# Mutating a nanobody against ribosomal protein uL23

The target was large ribosomal subunit protein uL23 from Puniceicoccales: MAHAANILIEPLLTEKATEAQSNLNQYTFKVMPHANATAIKQAIEEQFEVKVEAVQTVNVKPKFKMNRMRRGVIARRTPYKKAIVRLKEGQTIELV

The starting nanobody, numbered sequentially along its chain: EVQLVESGGGLVQAGGSLRLSCVASGILSDNSWLAWYRQPPGNERDWVATIVRRYATYADSVKGRFTVSRDNAKNTLYLQMNSLEPEDTATYYCWDSRRRIWGQGTLVTVSS

In silico complex, binder last:
Amino acid sequence: MAHAANILIEPLLTEKATEAQSNLNQYTFKVMPHANATAIKQAIEEQFEVKVEAVQTVNVKPKFKMNRMRRGVIARRTPYKKAIVRLKEGQTIELV
Amino acid sequence: EVQLVESGGGLVQAGGSLRLSCVASGILSDNSWLAWYRQPPGNERDWVATIVRRYATYADSVKGRFTVSRDNAKNTLYLQMNSLEPEDTATYYCWDSRRRIWGQGTLVTVSS
Repeated sequence: MAHAANILIEPLLTEKATEAQSNLNQYTFKVMPHANATAIKQAIEEQFEVKVEAVQTVNVKPKFKMNRMRRGVIARRTPYKKAIVRLKEGQTIELV
Repeated sequence: EVQLVESGGGLVQAGGSLRLSCVASGILSDNSWLAWYRQPPGNERDWVATIVRRYATYADSVKGRFTVSRDNAKNTLYLQMNSLEPEDTATYYCWDSRRRIWGQGTLVTVSS
């Protein structure tokens, strides 16, 4: 059975993501590449006991950086998926 | 290399309690999804509980009896198991979703 530990990798706590929490009640997570919006919604609702109004996923391509020691491969980040999750009004998750 | 080591398993009578520990050789992040799984003899590994920061969730079969917690200063994940039943007999494993690593497991046997 798929579960939050198998769908969600970690919250993203960039300045932009933190502002979205305060202003838009939106929370950003790095998720497994195979995760779809329904699975993400279920995992968040179960883990945090909240209601999710919307989930948007974004496939993020890493920016390639030069690393001559390893032909660039070591510095290259793997592609990842992030999820932007908006909660029902009045609900919050403490991630900071 | 980071390793997870479970301990605290043993033989206990039904209705008894045990506290399992999972010690990491590296620093545990507050934002890692940490979980307990168990594998009953001859069966597949089943999910038990997951914790991220202060948020914990549990399989229906253990709700109200088991409590997951963490002590980041000691790099340790805990599972407090109360009101144990023979059906709780299994090897218990900890899991770190960020590093995608398992511990070696600790055996819990509950006798009637």

Nothing was measured in a lab, and every structure and outcome here came from a prediction model.

Step 1. Consider R53→P in the binder's CDR2, which was predicted to worsen binding greatly. R53 had packed against target L95, and with proline the model found no reliable docking. Proline has little reach and restricts the backbone, either of which may have disturbed the loop's fit.

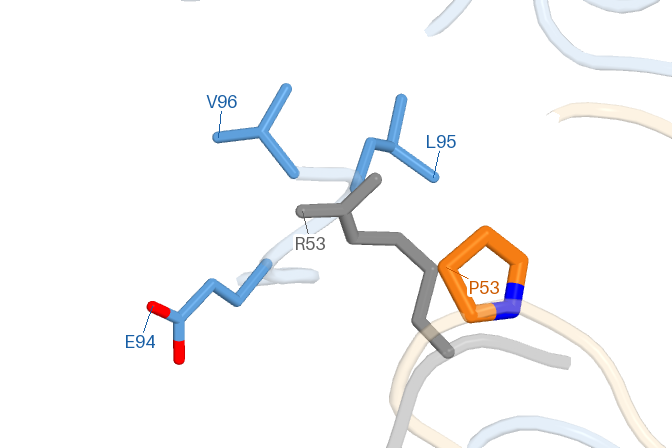
R53→P near target E94, L95 and V96, with the old side chain gray, the new one orange and target residues blue. The close-ups each come from a single predicted structure, whose polar contacts are dashed; the description keeps to bonds found in a majority of the models.

Step 2. The annotation for R98→Y in CDR3 read "probably a worse binder." R98 had lain against target E10 and formed a salt bridge with it. Tyrosine cannot supply that positive charge, a likely reason why the complex became uncertain.

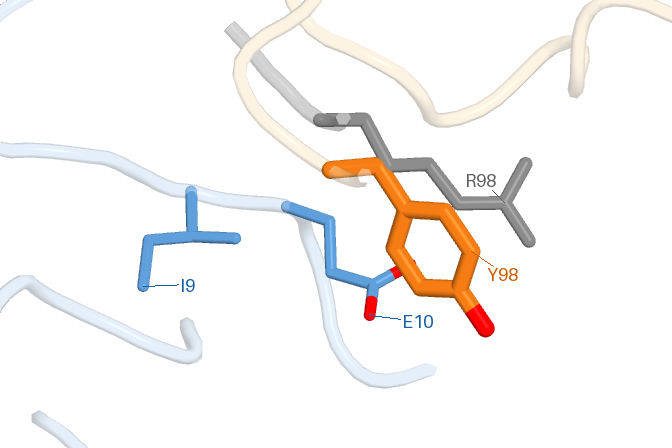
R98→Y near target I9 and E10.

Step 3. When N31→K in CDR1 and R98→F went into the binder together, predicted affinity fell. N31 had rested on target P11, and the variant had no dependable pose. Losing the salt bridge to target E10 again could account for this, but the lysine's share was unknown.

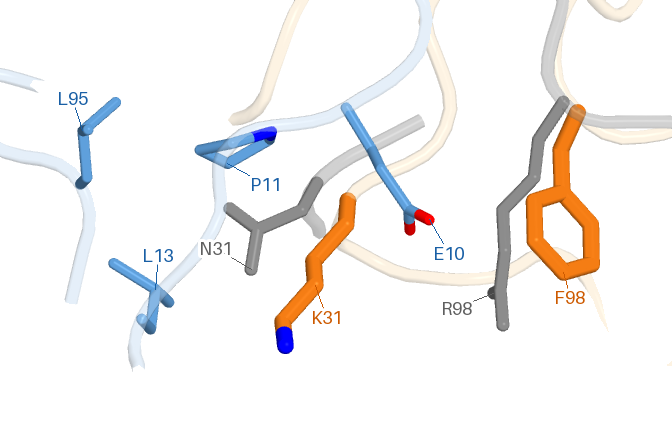
N31→K and R98→F near target E10, P11, L13 and L95.

Step 4. Per the model, V52→T with Y55→N in CDR2 severely impaired recognition of the target. V52 had packed on target Q47 and F48. Y55 had packed on target F48 and E94, hydrogen bonding to the E94 backbone and, through its own backbone, to Q47. The variant could not be placed with confidence. Both mutations reduced the nonpolar surface facing F48, though their effects could not be separated.

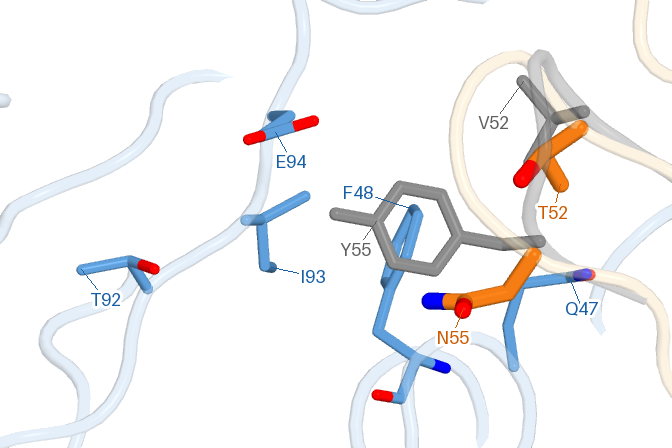
V52→T and Y55→N, laid onto the earlier design's pose, near target Q47, F48, I93 and E94.

Step 5. For Y55→K alone, the predicted binding verdict was strongly unfavorable. No trustworthy pose emerged, even though lysine might have paired with target E94. The site appeared to value a flat ring against target F48 above a flexible, positive chain.

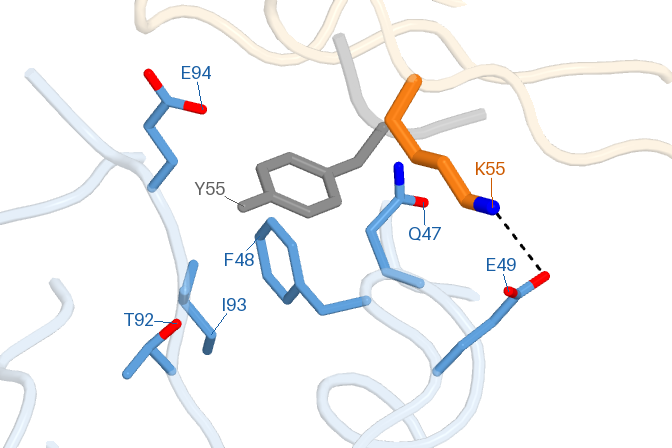
Y55→K near target Q47, F48, I93 and E94.

Step 6. N31→G was evaluated for its effect on binding, and the computed call was neutral. Asparagine had packed on target P11, while glycine only grazed E10 and P11. That side-chain contact seemed to contribute little, and the starting nanobody remained the best design so far.

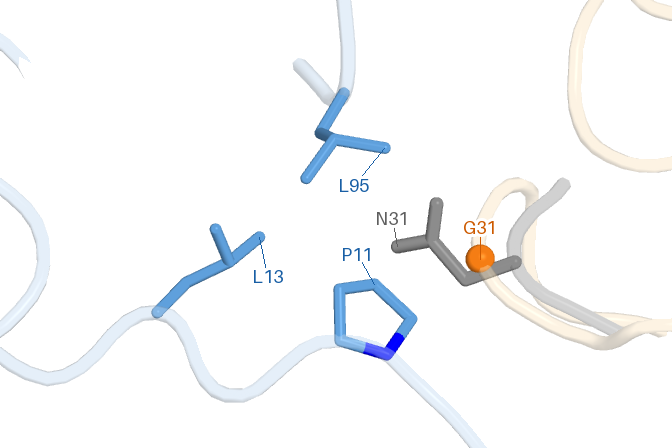
N31→G near target P11, L13 and L95.

Step 7. Consider N31→S with R53→Y, a pair predicted to improve binding. S31 kept the contact with target P11. Where arginine had packed only on target L95, Y53 covered P11, L95 and V96, a nonpolar patch suited to an aromatic ring. The wider coverage made tyrosine a plausible cause, but neither mutation was tried alone. Both were carried forward.

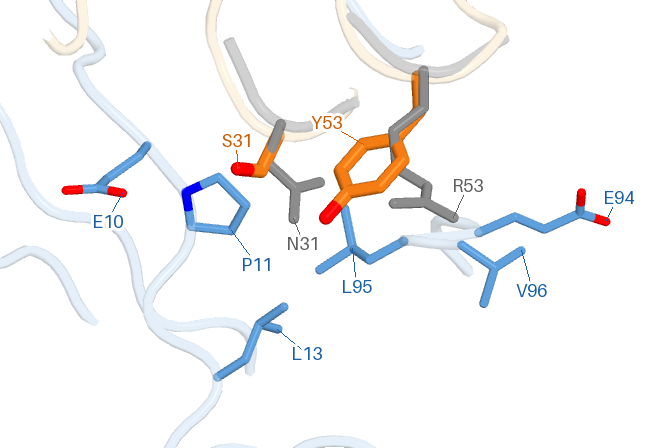
N31→S and R53→Y near target P11, L95 and V96.

Step 8. Y55→H was annotated as probably a neutral change from the new best design so far. Histidine kept the packing on target F48 and the hydrogen bonds to Q47 and the E94 backbone, while giving up packing on I93 and E94. A smaller ring that could still donate a hydrogen bond apparently sufficed. Y55 was retained.

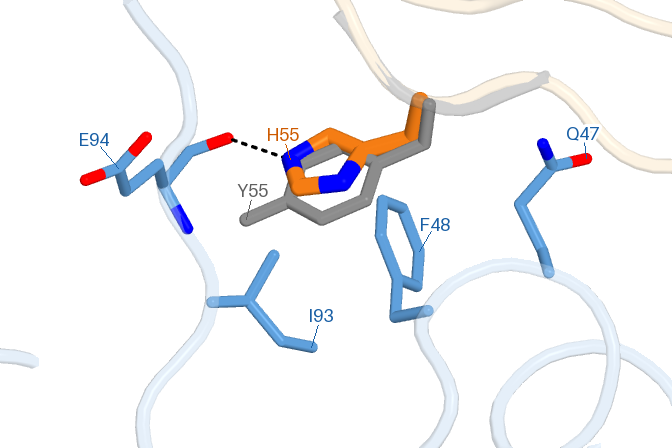
Y55→H near target Q47, F48, I93 and E94.

Step 9. With T50→P and Y53→E put into CDR2, modelled affinity dropped sharply. T50 had only brushed target A5 and Q47, while Y53 had covered the nonpolar patch. The model could not settle on a complex. Proline may have distorted the backbone, or glutamate may have suited the patch poorly.

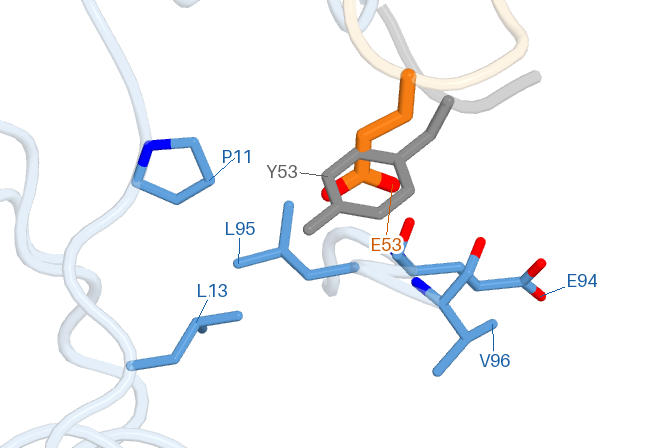
Y53→E, laid onto the earlier design's pose, near target P11, E94, L95 and V96.

Step 10. Per the model, Y53→D on its own greatly weakened recognition, and the docking was again uncertain. Aspartate removed the ring from target P11, L95 and V96 and brought a negative charge near target E94. Lost packing and repulsion were both plausible explanations.

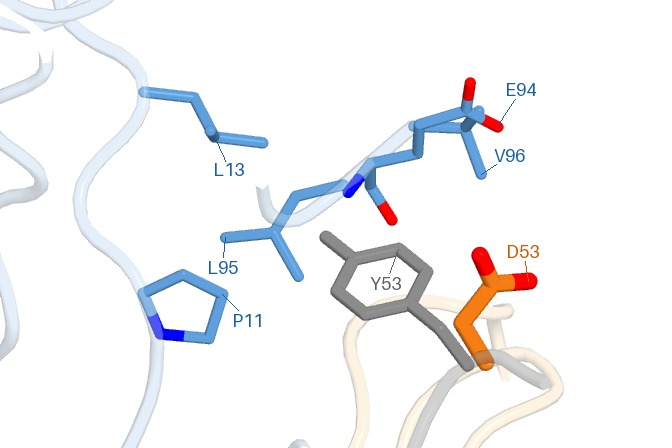
Y53→D near target P11, E94, L95 and V96.

Step 11. Looking at W33→L in CDR1, the predicted verdict was strongly favorable. Tryptophan had touched target A4, A5, L8, I9, E10, P11, F29 and F48, whereas leucine reached only A4, A5 and L8. Elsewhere, binder T50 gained packing and T57 a hydrogen bond with target Q47, and binder S97 traded its hydrogen bond to the target I9 backbone for packing on I9. Tryptophan may have been too bulky for this largely hydrophobic pocket, keeping neighboring residues from settling. L33 joined the best design so far.

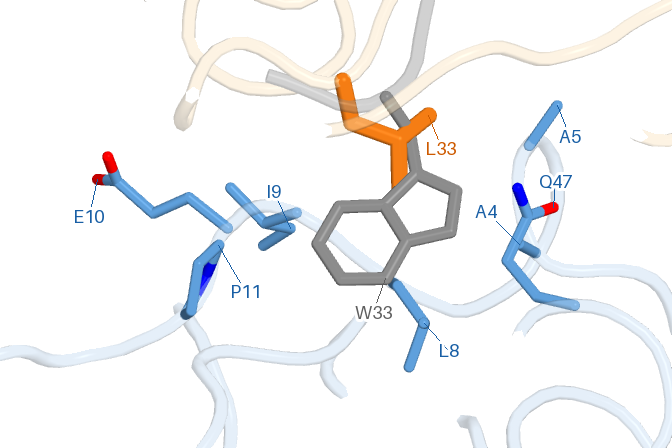
W33→L near target A4, A5, L8, I9, P11 and Q47.

Step 12. Y53→D with A56→Y was evaluated next, and the computed call on binding was unfavorable. This time a pose held, with D53 touching target L95 and hydrogen bonding to the V96 backbone, but no longer packing on P11 or V96. Y56, like alanine, hardly met target Q47. Binder L33 gained a backbone hydrogen bond with target I9, while binder T50, Y55 and R98 each lost some packing. The new polar contacts seemingly did not make up for these losses.

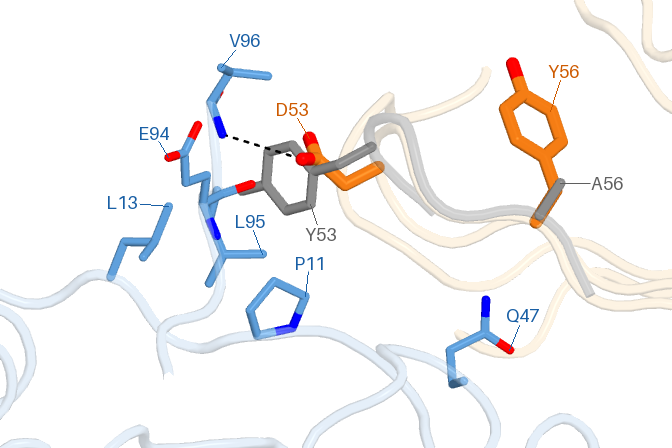
Y53→D and A56→Y near target P11, Q47, L95 and V96.

Step 13. Consider Y53→Q with Y55→R, which was expected to make binding much worse. Q53 only skimmed the patch that tyrosine had covered. R55 kept contact with target Q47 and F48 and hydrogen bonded to the F48 backbone, but lost I93 and E94. Binder S31 and L33 gained hydrogen bonds to target E10 and I9, respectively, and binder T50 stopped packing on Q47. Removing both rings probably outweighed the gains, in line with earlier mutations at these positions.

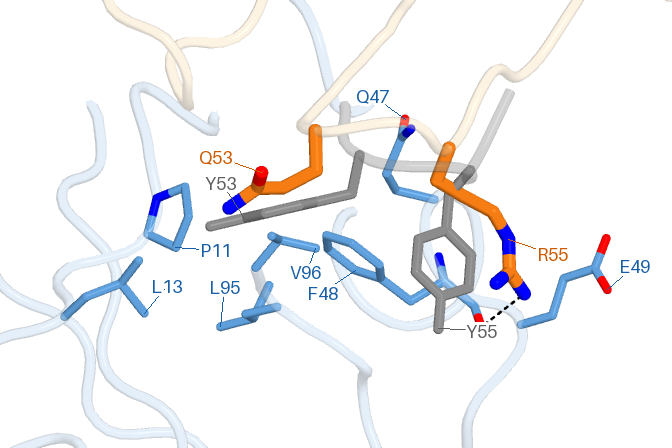
Y53→Q and Y55→R near target P11, Q47, F48, L95 and V96.

Step 14. The annotation for L33→F with T57→S in CDR2 was "probably a better binder." F33 left target A5 but kept A4 and L8 and added I9, E10, F29 and F48. S57 preserved threonine's packing and hydrogen bond with target Q47. Binder W47 gained target E46, and binder T50 gained packing on A5 and a backbone hydrogen bond to Q47. Binder Y37 lost a hydrogen bond to target N6, and Y55 its packing on target E94. Phenylalanine plausibly filled the pocket without crowding it, though the serine may also have contributed. Both mutations were carried forward.

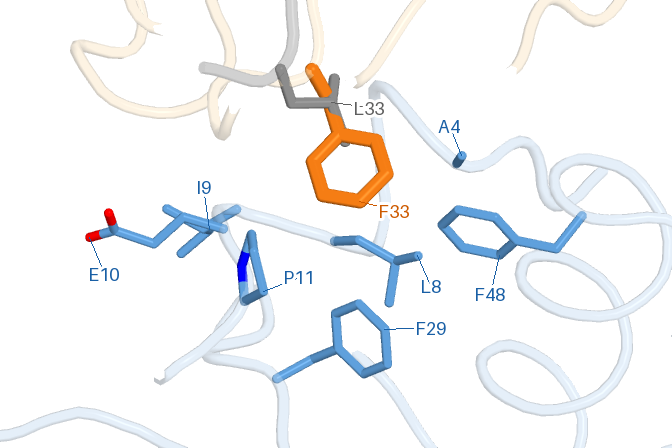
L33→F near target A4, L8, I9, E10, F29 and F48.

Step 15. When W95→V was introduced into CDR3, predicted affinity declined. Tryptophan had packed on target A5 and hydrogen bonded to its backbone, while valine, short and lacking a side-chain donor, made no lasting contact. Binder T50 also lost A5, and binder S97 lost its hydrogen bond to the target I9 backbone. Binder Y37 regained target N6 and S97 picked up A5, apparently too little to compensate.

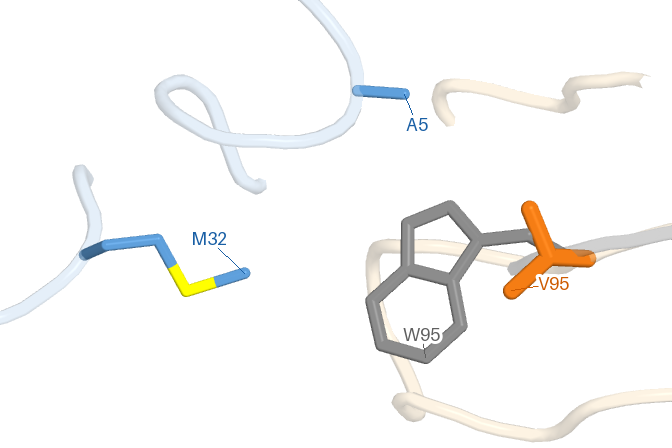
W95→V near target A5 and M32.

Step 16. Per the model, S31→G with R100→K in CDR3 left recognition about as it was. Glycine loosened the contact with target P11, and lysine kept arginine's packing on target M32 while adding I9. Both positions seemed tolerant of these changes, although opposing effects could have cancelled. Neither mutation was kept.

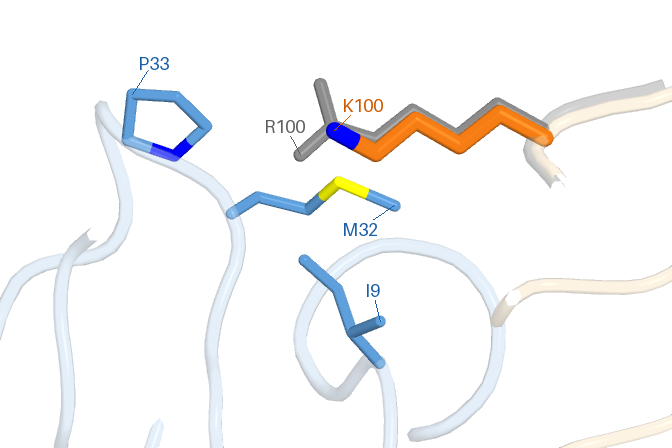
R100→K near target I9, M32 and P33.

Step 17. For F33→W, the predicted binding verdict was strongly unfavorable. Tryptophan touched nearly the same target residues, exchanging E10 for P11. Binder Y37 regained its bond to target N6, but binder W47 lost target E46, and binder T50 and W95 lost packing on target A5. As in step 11, the larger ring appeared to occupy the pocket at its neighbors' expense.

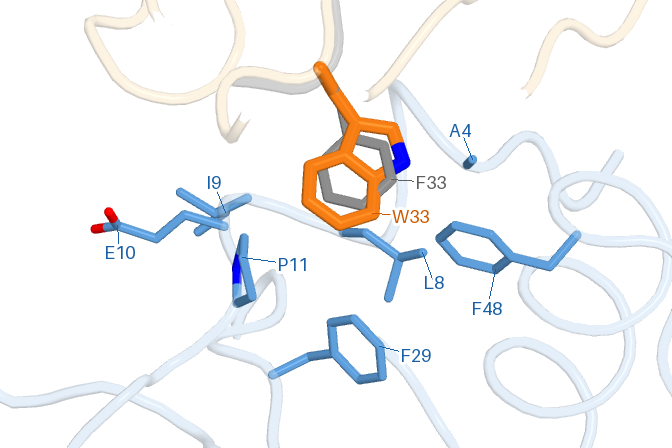
F33→W near target A4, L8, I9, P11, F29 and F48.

The best design overall came from step 14 and carried N31→S, W33→F, R53→Y and T57→S. It had a confidently modelled interface and was predicted to bind far better than the start.

Final sequence: EVQLVESGGGLVQAGGSLRLSCVASGILSDSSFLAWYRQPPGNERDWVATIVYRYASYADSVKGRFTVSRDNAKNTLYLQMNSLEPEDTATYYCWDSRRRIWGQGTLVTVSS

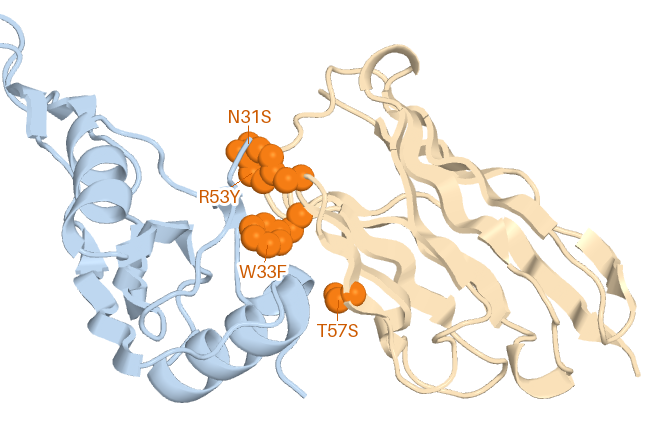
The final complex, with the target pale blue, the binder pale orange and side chains differing from the start as orange spheres.

For this target, the predictions favored a hydrophobic side chain smaller than tryptophan at binder position 33, with phenylalanine in the best design, facing target A4, L8, I9, F29 and F48. They favored tyrosine at binder 53 over target P11, L95 and V96, and a hydrogen-bonding ring, tyrosine or histidine, at binder 55 beside target F48 and the E94 backbone. In CDR3, they favored R98 for its salt bridge to target E10 and W95 for its hold on target A5.

Small hydroxyl residues at binder 50 and 57 accompanied target Q47, and binder R54 paired with target E94, though their individual worth was not isolated. Binder positions 31 and 100 looked more forgiving. The predictions argued against tryptophan at binder 33, proline or aspartate at 53, flexible positive chains at 55, valine at 95, and uncharged aromatics at 98.